Scientist: The target is an SDR family NAD(P)-dependent oxidoreductase from Rhodococcus.

Target sequence: MGSTSWWSTPASGSSLQKFHESTTERYRAVMATNVDGAFFTMRETSRVLVEQGTGGSMIVTSSLGALQGAGRNQPYVASKAAVLALANGCAVEFARHRIRVNSVLPGRIATDMTGPLQESDVFNSNVIGRVPLGRWGTPEDFEGIAVYLASDASSFQTGSTTLIDGGYSMF

Starting minibinder: MSEEEEREDREAIREAADRIREALERRGIPLVVLDIRDPDGEIVDVVIAVPGPADPERIAEAVAEALEE

Computed backbone of the complex, before any changes:
């Protein structure tokens, strides 16, 4: 089993709400931002690509939260699943227009924000211990998928979800 | 999920999207980056459209108008 004790360490800032204490206001704010935003963005992009008749490739970069459960943030997680559903529906509907739609979900990525955490032996060990490839991801890990999804190398691929997470989500 | 884990998640999305953009721009592939943002202006998801010979500016304009509705 995975231990939940590593994530239970108090973080700076506030914890999110238990589900039964979650407010309607938080729910509506998340849906109006994450889902409405994705809906309008994909709708208008598709509209232009269809009208121009030149095909295309849409690459949706979203969250592992779309595939994994997380307590105390169900509105966020639900919104990430909704974004993938929108992308997949677009993939099916716009295939006849030679528009492919594919999603990329990053795992734990080394960034300037996470730099101090990576220097902590305890925190770094806990994160790496859940990543089968044994390291943080880096922005460089997305170079290949970008070229692949943007080019004819992926001409038979639409409606897909690609995890670039070093195996994190499967652990 | 803690608030810090959500921020890390959003940062990972942004960094992955930035590298995808950079990789494609470096190769001369026309694209538009469409950020989905919360009311504080922070990125929550990113769509990158590679329109082939289609006009990326039209895509950006259409999305911007729709988000103002």
């Amino acid at each position: 089993m995975g231990s939940t004790s590593w994530w239970s360490t108090p973080a700076s800032g506030s914890s999110l709400q238990k589900f039964h204490e979650s407010t309607t206001e938080r729910y509506r704010a998340v849906m109006a931002t994450n889902v409405d935003g994705a809906f309008f963005t994909m709708r208008e992009t598709s509209r232009v690509l269809v009208e121009q008749g030149t095909g295309g490739s849409m690459i949706v970069t979203s969250s592992l939260g779309a595939l994994q459960g997380a307590g105390r943030n169900q509105p966020y997680v639900a919104s990430k699943a909704a974004v993938l559903a929108l992308a997949n529906g677009c993939a099916v509907e716009f295939a006849r227009h030679r528009i492919r739609v594919n999603s990329v979900l990053p795992g734990r990525i080394a960034t300037d924000m996470t730099g101090p955490l990576q220097e902590s032996d305890v925190f770094n060990s806990n994160v790496i211990g859940r990543v089968p490839l044994g390291r943080w991801g880096t922005p460089e890990d997305f170079e290949g998928i970008a070229v692949y999804l943007a080019s004819d190398a992926s001409s038979f691929q639409t409606g897909s979800t690609t995890l670039i997470d070093g195996g994190y989500s499967m652990f | 999920m803690s608030e810090e884990e959500e921020r890390e998640d959003r940062e990972a999305i942004r960094e992955a999207a930035d590298r995808i953009r950079e990789a494609l721009e470096r190769r001369g592939i026309p694209l538009v980056v469409l950020d989905i943002r919360d009311p504080d202006g922070e990125i929550v998801d990113v769509v990158i459209a590679v329109p082939g010979p289609a006009d990326p500016e039209r895509i950006a304009e259409a999305v911007a108008e729709a988000l103002e509705e």

Colleague: All structures and binding changes here are computed predictions, not measurements.

Scientist: What's the binding outcome of V46P+V47I?

Colleague: A large predicted reduction. In the starting binder's second strand, Val46 makes a backbone hydrogen bond with target Thr61, and Val47 rests against target Thr41. The mutant cannot be placed reliably. Proline lacks a backbone NH and may disrupt the strand pairing, though the two mutations aren't separated.

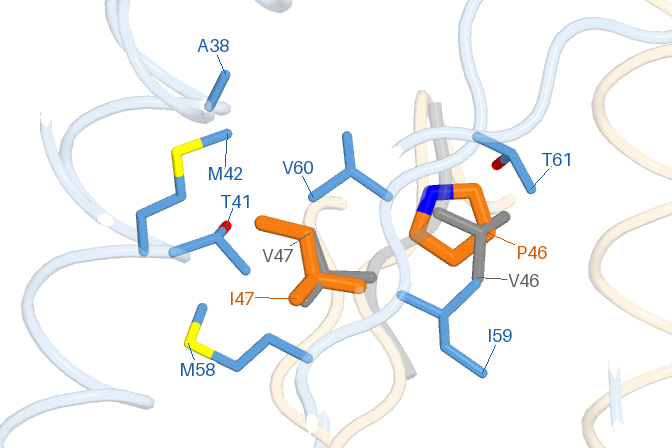
V46P+V47I, with old side chains in gray, new ones in orange, and target residues including Thr41, Val60 and Thr61 in blue. Only one of the repeated predictions is pictured each time, with dashes for its possible hydrogen bonds; a bond that most other predictions lack is treated as absent in the text.

Scientist: How does A12Y+R19I+I48V affect recognition of the target?

Colleague: Predicted recognition looks essentially the same, so the parent sequence stays. In the binder's first helix, Tyr12 trades target Pro106 for Arg108 and Thr114, while Ile19 gives up salt bridges to target Glu140 and Glu143. Binder Val48 keeps the backbone bond to target Ile59. Those salt bridges may be dispensable, or gains and losses may cancel.

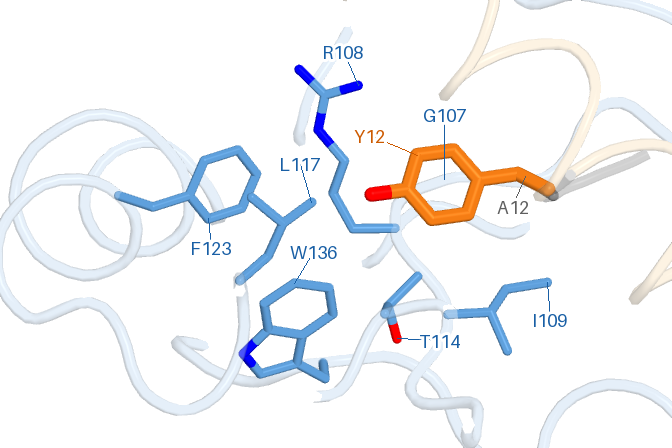
A12Y beside target Arg108, Ile109 and Thr114.

Scientist: Any binding benefit from M1L+E8D+I20T?

Colleague: None. It's a large predicted liability. At the binder's tip, Leu1 loses methionine's contacts with target Ala70, Gly71 and Tyr76. In the first helix, Asp8 keeps the salt bridge to target Arg108 but leaves Thr114, and Thr20 loses target Ile59. A small polar side chain may suit that hydrophobic patch poorly.

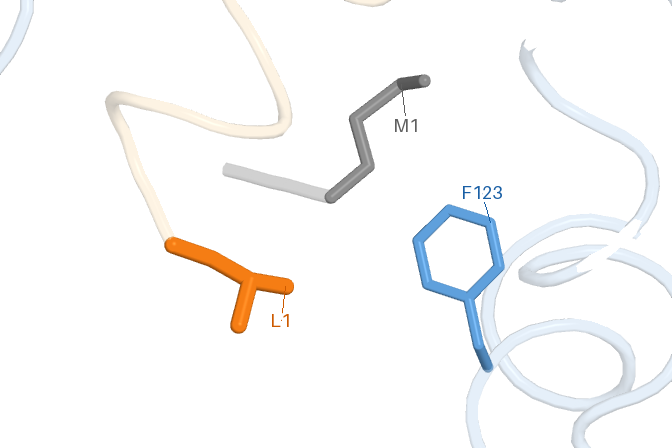
M1L with target Phe123, the old binder overlaid on the new pose.

Scientist: What comes of V44D+I48P+R58V?

Colleague: A large reduction in predicted binding, with no dependable placement. In the parent, Val44 touches target Asn34, Ile48 pairs with the backbone of target Ile59, and Arg58 in the second helix forms a salt bridge with target Glu51. Proline in the pairing strand is again a suspect.

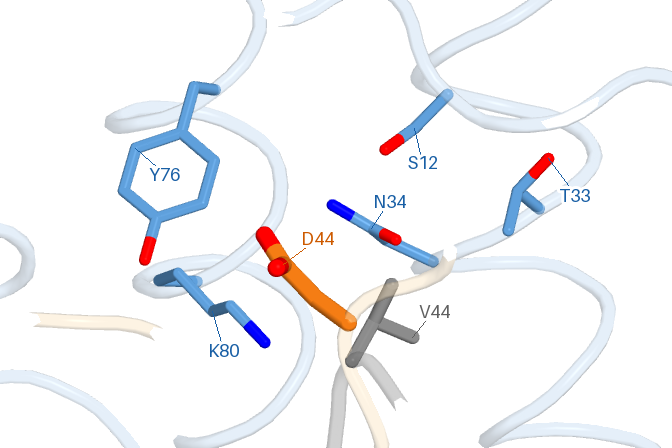
V44D near target Thr33, Asn34 and Lys80.

Scientist: Could you help me understand the effect of A16M+V47I on recognition?

Colleague: Predicted recognition improves, and this becomes the parent sequence. Met16, in the binder's first helix, keeps alanine's contacts with target Pro106 and Phe142 and also reaches Thr61 and Val104. On the binder's strand, Ile47 adds target Met42 and Val60 to Thr41. Both larger side chains plausibly fill spare hydrophobic space. This also points to proline as the first candidate's problem.

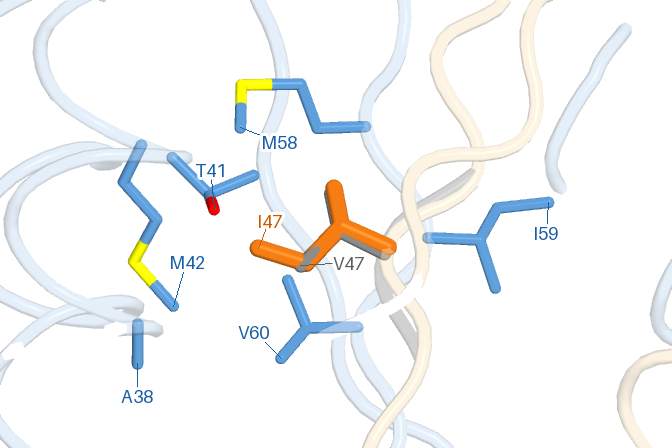
V47I among target Thr41, Met42 and Val60.

Scientist: Does P51A+A66M bring any benefit?

Colleague: No, binding is predicted to weaken. Binder loop position 51 only grazes the target either way, and Met66 in the second helix adds target Phe40 to Glu44. Elsewhere, binder Ile20 loses target Ile59 and binder Ile47 loses target Val60, so looser central packing may outweigh the added contact.

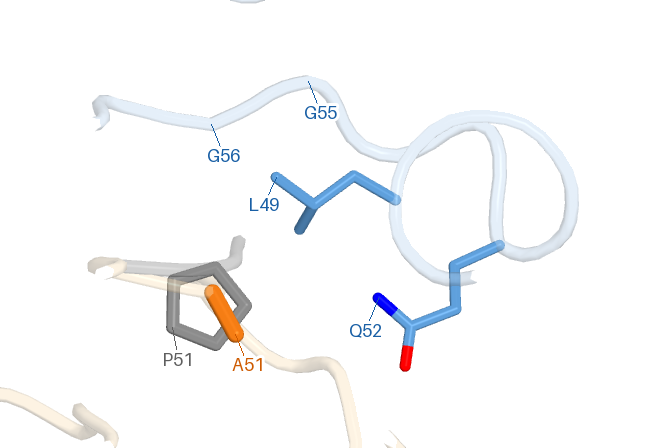
P51A near target Leu49, Gln52 and Gly55.

Scientist: What's the outcome of I13V+G52L?

Colleague: A large drop in predicted binding. Ile13 in the binder's first helix sits against target Thr61, Ser62 and Pro106, which the shorter valine scarcely reaches. Leu52 in the binder's loop gains backbone hydrogen bonds to target Thr54 and Gly55, but these apparently cannot offset weaker helix packing, including binder Met16's loss of target Val104.

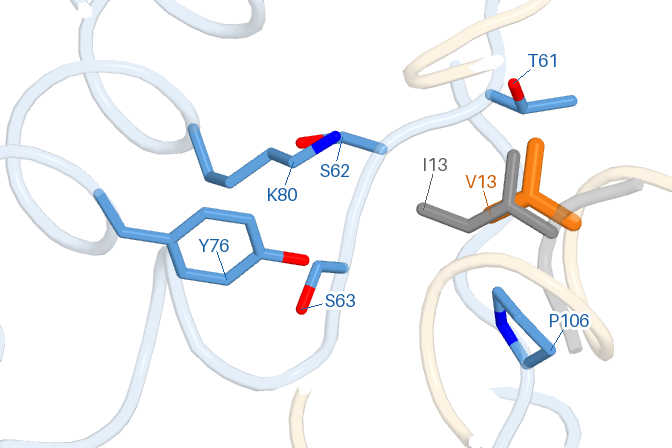
I13V beside target Thr61, Ser62 and Pro106.

Scientist: What happens to recognition with E4I+A12L+I48W+A49Q?

Colleague: It suffers badly in the prediction, which finds no trustworthy bound arrangement. In the parent, Glu4 has no stable contact, Ala12 meets target Pro106 and Ile109, Ile48 pairs with target Ile59, and Ala49 skims target Thr45, Ser57 and Met58. Extra bulk on the strand might obstruct pairing, but that is conjecture.

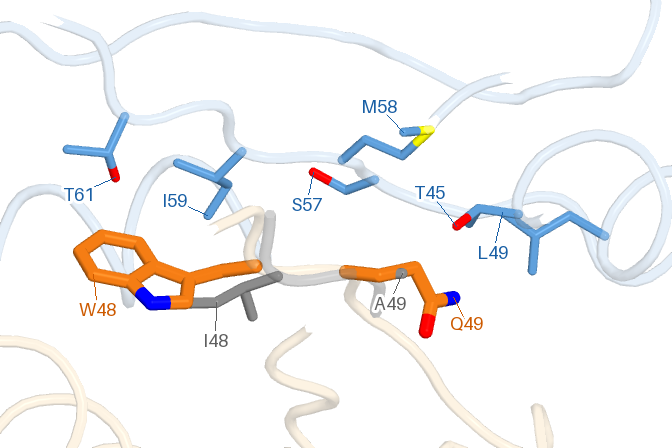
I48W+A49Q near target Thr45, Met58 and Ile59.

Scientist: Any binding benefit from E6W+R7M+M16S+V46T?

Colleague: None, and the predicted loss is large. In the binder's first helix, Trp6 gains packing but loses the hydrogen bond to target Asn73, Met7 remains peripheral, and Ser16 no longer reaches target Thr61 or Val104. Binder Thr46 preserves the strand bonds. Emptying the space methionine filled is one likely cost.

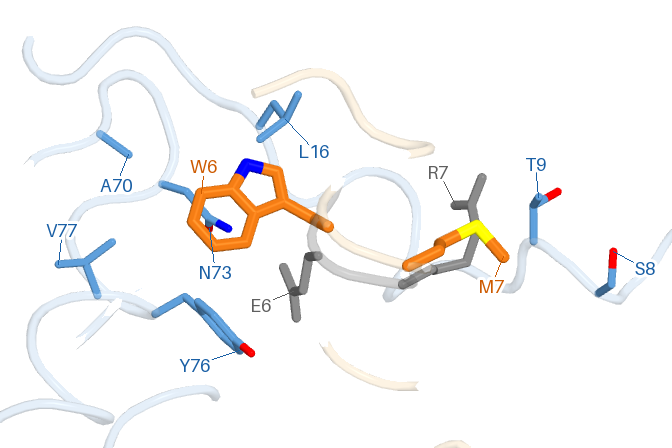
E6W+R7M with target Ser8, Leu16, Asn73 and Tyr76.

Scientist: What does P39E+A54V do to binding?

Colleague: No meaningful shift is predicted, so neither mutation is kept. Both lie in binder loops. Glu39, like proline, only brushes the target around Thr33, and Val54 touches target Gln52 as alanine does.

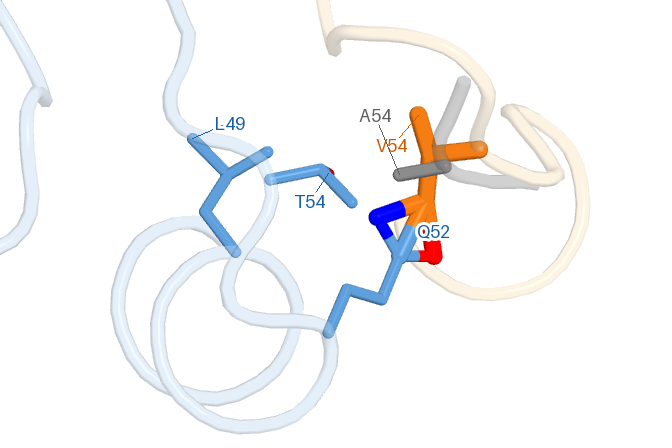
A54V beside target Leu49, Gln52 and Thr54.

Scientist: How well is the target recognised with D40Q+I47L+A49I?

Colleague: Less well, the prediction says. Binder loop residue Gln40 picks up target Trp7, and strand residue Ile49 settles against target Thr45 and Met58. However, binder Leu47 loses target Val60, and binder Ile13 loses target Thr61 and Ser62. Reshaping the strand may disturb the helix's fit.

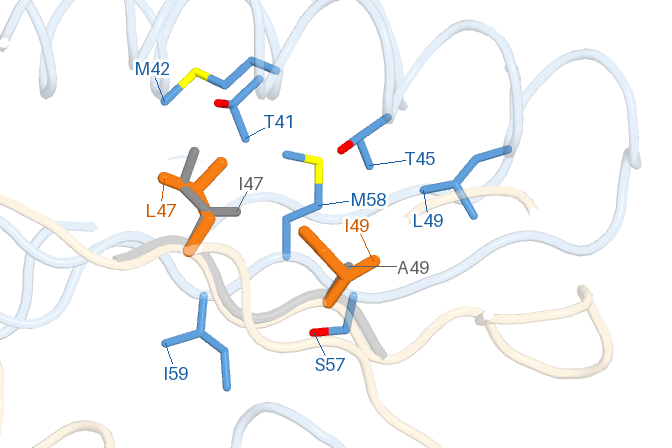
I47L+A49I among target Thr41, Met42, Thr45 and Met58.

Scientist: Is anything gained from E6I+R7M+E15F+V44I?

Colleague: No, it's a predicted liability. Binder Met7 packs more closely with target Met113, binder Phe15 adds target Pro139, and binder Ile44 keeps valine's contacts. But binder Ile6 cannot make glutamate's hydrogen bond to target Asn73. Tryptophan loses it too, suggesting that this polar contact matters.

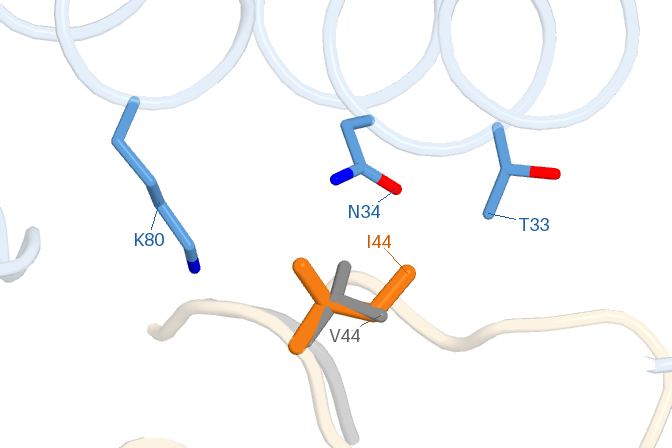
V44I beside target Thr33, Asn34 and Lys80.

Scientist: What's the binding outcome of D9E+R19A+P53D?

Colleague: A predicted improvement, and all three enter the parent sequence. Glu9 in the binder's first helix keeps hydrogen bonds to target Ser63 and Tyr76, while its packing shifts from Tyr76 to Ser63. Binder Ala19 retains target Pro139 but drops the Glu140 salt bridge, and loop residue Asp53 still touches target Thr54. Binder Glu15 gains target Pro139 and a hydrogen bond to the Asp112 backbone, despite approaching its negative charge. The helix may sit better, though no single mutation can take the credit.

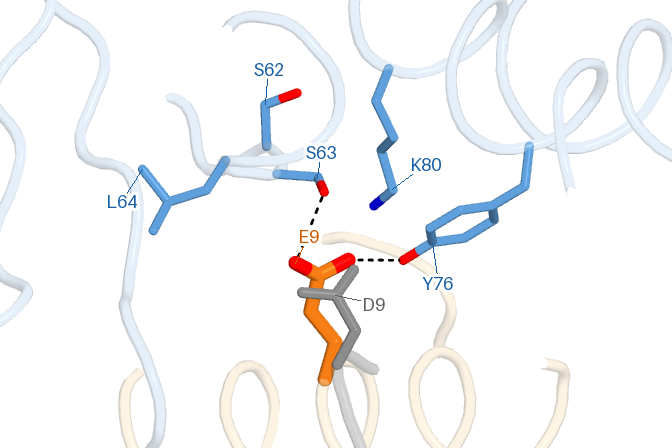
D9E near target Ser63, Tyr76 and Lys80.

Scientist: Can you explain how E11V+I20M+D45N+A62K affects recognition?

Colleague: Modelled recognition improves, making this the new parent sequence. Binder Val11 retains target Thr111 and Met113, while binder Met20 adds target Val104 to Phe142 and Ala146. On the binder's strand, Asn45 gives up the salt bridge to target Lys80 and adds a hydrogen bond to the Thr61 backbone. Lys62 in the second helix lies against target Glu44 and Val48, which alanine hardly reaches. Fuller packing and the extra bond may together explain the gain.

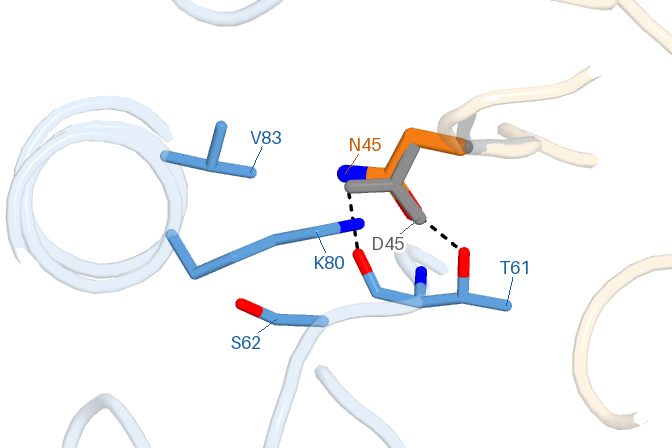
D45N beside target Thr61, Ser62 and Lys80.

Scientist: Any benefit from E6I+E9D+E15K+R37A?

Colleague: None, as predicted binding falls. Binder Ile6 again loses the hydrogen bond to target Asn73. Binder Asp9 keeps its hydrogen bonds but loses packing with target Ser63, and binder Lys15 loses the target Asp112 backbone bond while loosening from Thr111 and Pro139. Position 37 in the binder's first strand stays marginal. Removing the like-charge pairing at position 15 apparently doesn't repay these losses.

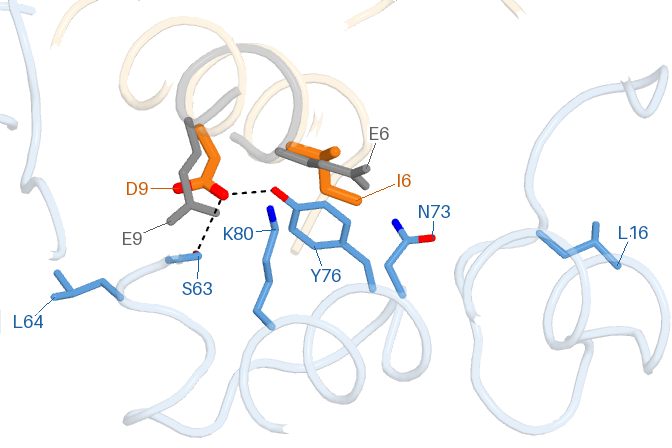
E6I+E9D with target Ser63, Asn73 and Tyr76.

Scientist: What's the result of L34F+R37M+D40Y?

Colleague: A reduction in predicted binding. On the binder's first strand, Phe34 still meets target Thr41 and Met37 still only grazes target Thr33, while loop residue Tyr40 finds no steady partner. Contacts elsewhere shift both ways and don't clearly explain the decline.

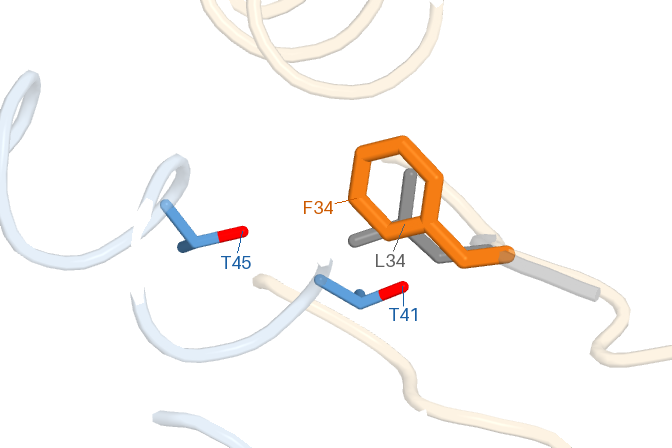
L34F beside target Thr41 and Thr45.

Scientist: How does recognition respond to E6K+I13L+A23R+D53E?

Colleague: It is predicted to suffer. Binder Lys6 swaps the hydrogen bond to target Asn73 for one to the Ser14 backbone, and brings positive charge near target Arg26. Binder Leu13 loosens from target Thr61. Binder Arg23 gains a salt bridge to target Glu143 and binder Glu53 keeps target Thr54, but repulsion and poorer fit may dominate.

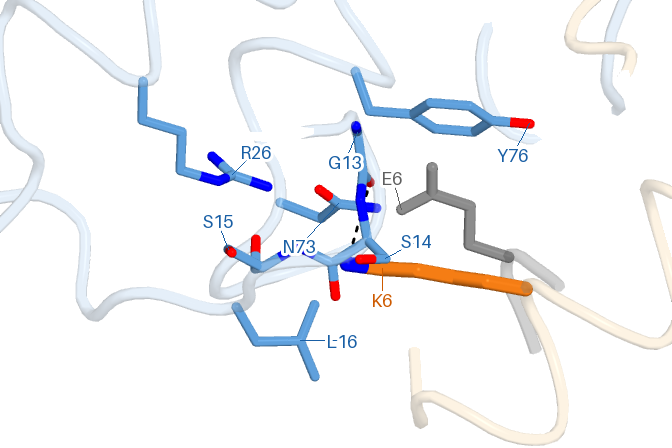
E6K near target Ser14, Arg26 and Asn73.

Scientist: Does binding benefit from E8R+I36V+V50A+A54L?

Colleague: No, this candidate is a predicted liability. Binder Arg8 switches its salt bridge from target Arg108 to Glu119, and binder Val36 adds target Thr41. At the end of the pairing strand, Ala50 keeps its backbone bond but loses packing with target Ser57 and Ala150. Binder Leu54 moves from target Gln52 to Val48 and Leu49. That end of the strand and its loop may be less well anchored.

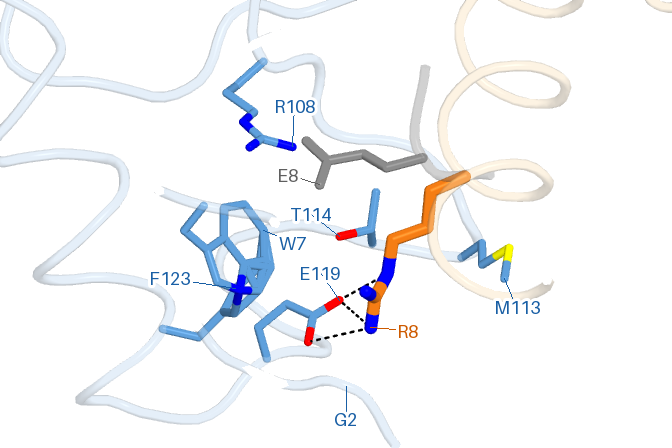
E8R among target Arg108, Thr114, Glu119 and Phe123.

Scientist: What's the binding outcome of R7M+V11M+V50Y+A54S?

Colleague: A large predicted reduction. Binder Met7 and Met11 both keep target Met113, but position 11 loses target Thr111. Binder Tyr50 retains target Ser57 without Ala150, and binder Ser54 loses target Gln52. Binder Asp53 and Asp55 also lose contacts, which suggests that the loop shifts out of place.

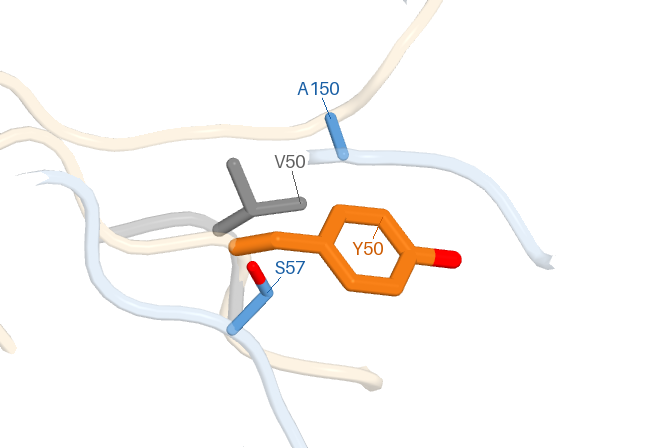
V50Y beside target Ser57 and Ala150.

Scientist: Which design is best overall?

Colleague: The one carrying D9E+E11V+A16M+R19A+I20M+D45N+V47I+P53D+A62K. It is predicted to bind far better than the starting binder, with a confidently modelled interface.

Its sequence: MSEEEEREERVAIREMADAMREALERRGIPLVVLDIRDPDGEIVNVIIAVPGDADPERIAEKVAEALEE

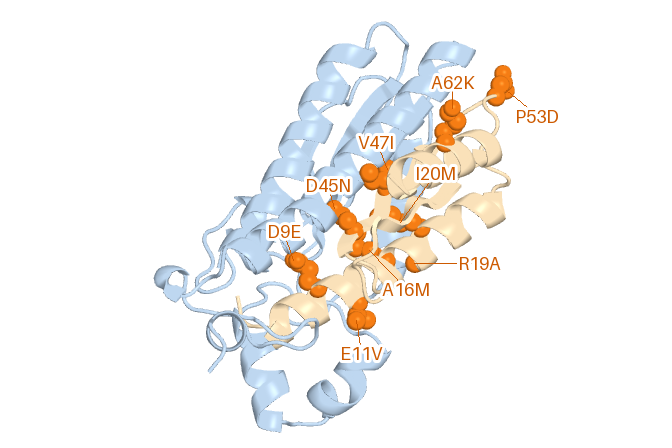
The whole final complex, with the target in pale blue, the binder in pale orange, and side chains that differ from the start as orange spheres.

Scientist: So what does this target want from a binder?

Colleague: The predictions favor a strand whose backbone at binder positions 46, 48 and 50 pairs with target Thr61, Ile59 and Ser57. Mutations come in groups, so individual preferences are inferences. Along that strand, the favored set has Asn45 bonding to target Thr61, Ile47 reaching target Met42 and Val60, and a compact Val50 against target Ala150.

In the binder's first helix, the predictions favor long hydrophobic side chains such as methionine at 16 and 20, facing target Val104 and Phe142, and isoleucine at 13 against target Thr61. Glutamates at binder positions 6, 8 and 9 supply polar contacts to target Asn73, Arg108, and Ser63 with Tyr76, respectively. Binder position 19 can be small and uncharged. The second helix covers the target helix running through Thr41, Glu44 and Val48.

The predictions argue against proline in the pairing strand, large aromatics at binder positions 48 or 50, small polar residues at 16 or 20, and replacing binder Glu6 or Ile13. New contacts at the edges tend not to help when central packing or hydrogen bonds are lost along with them.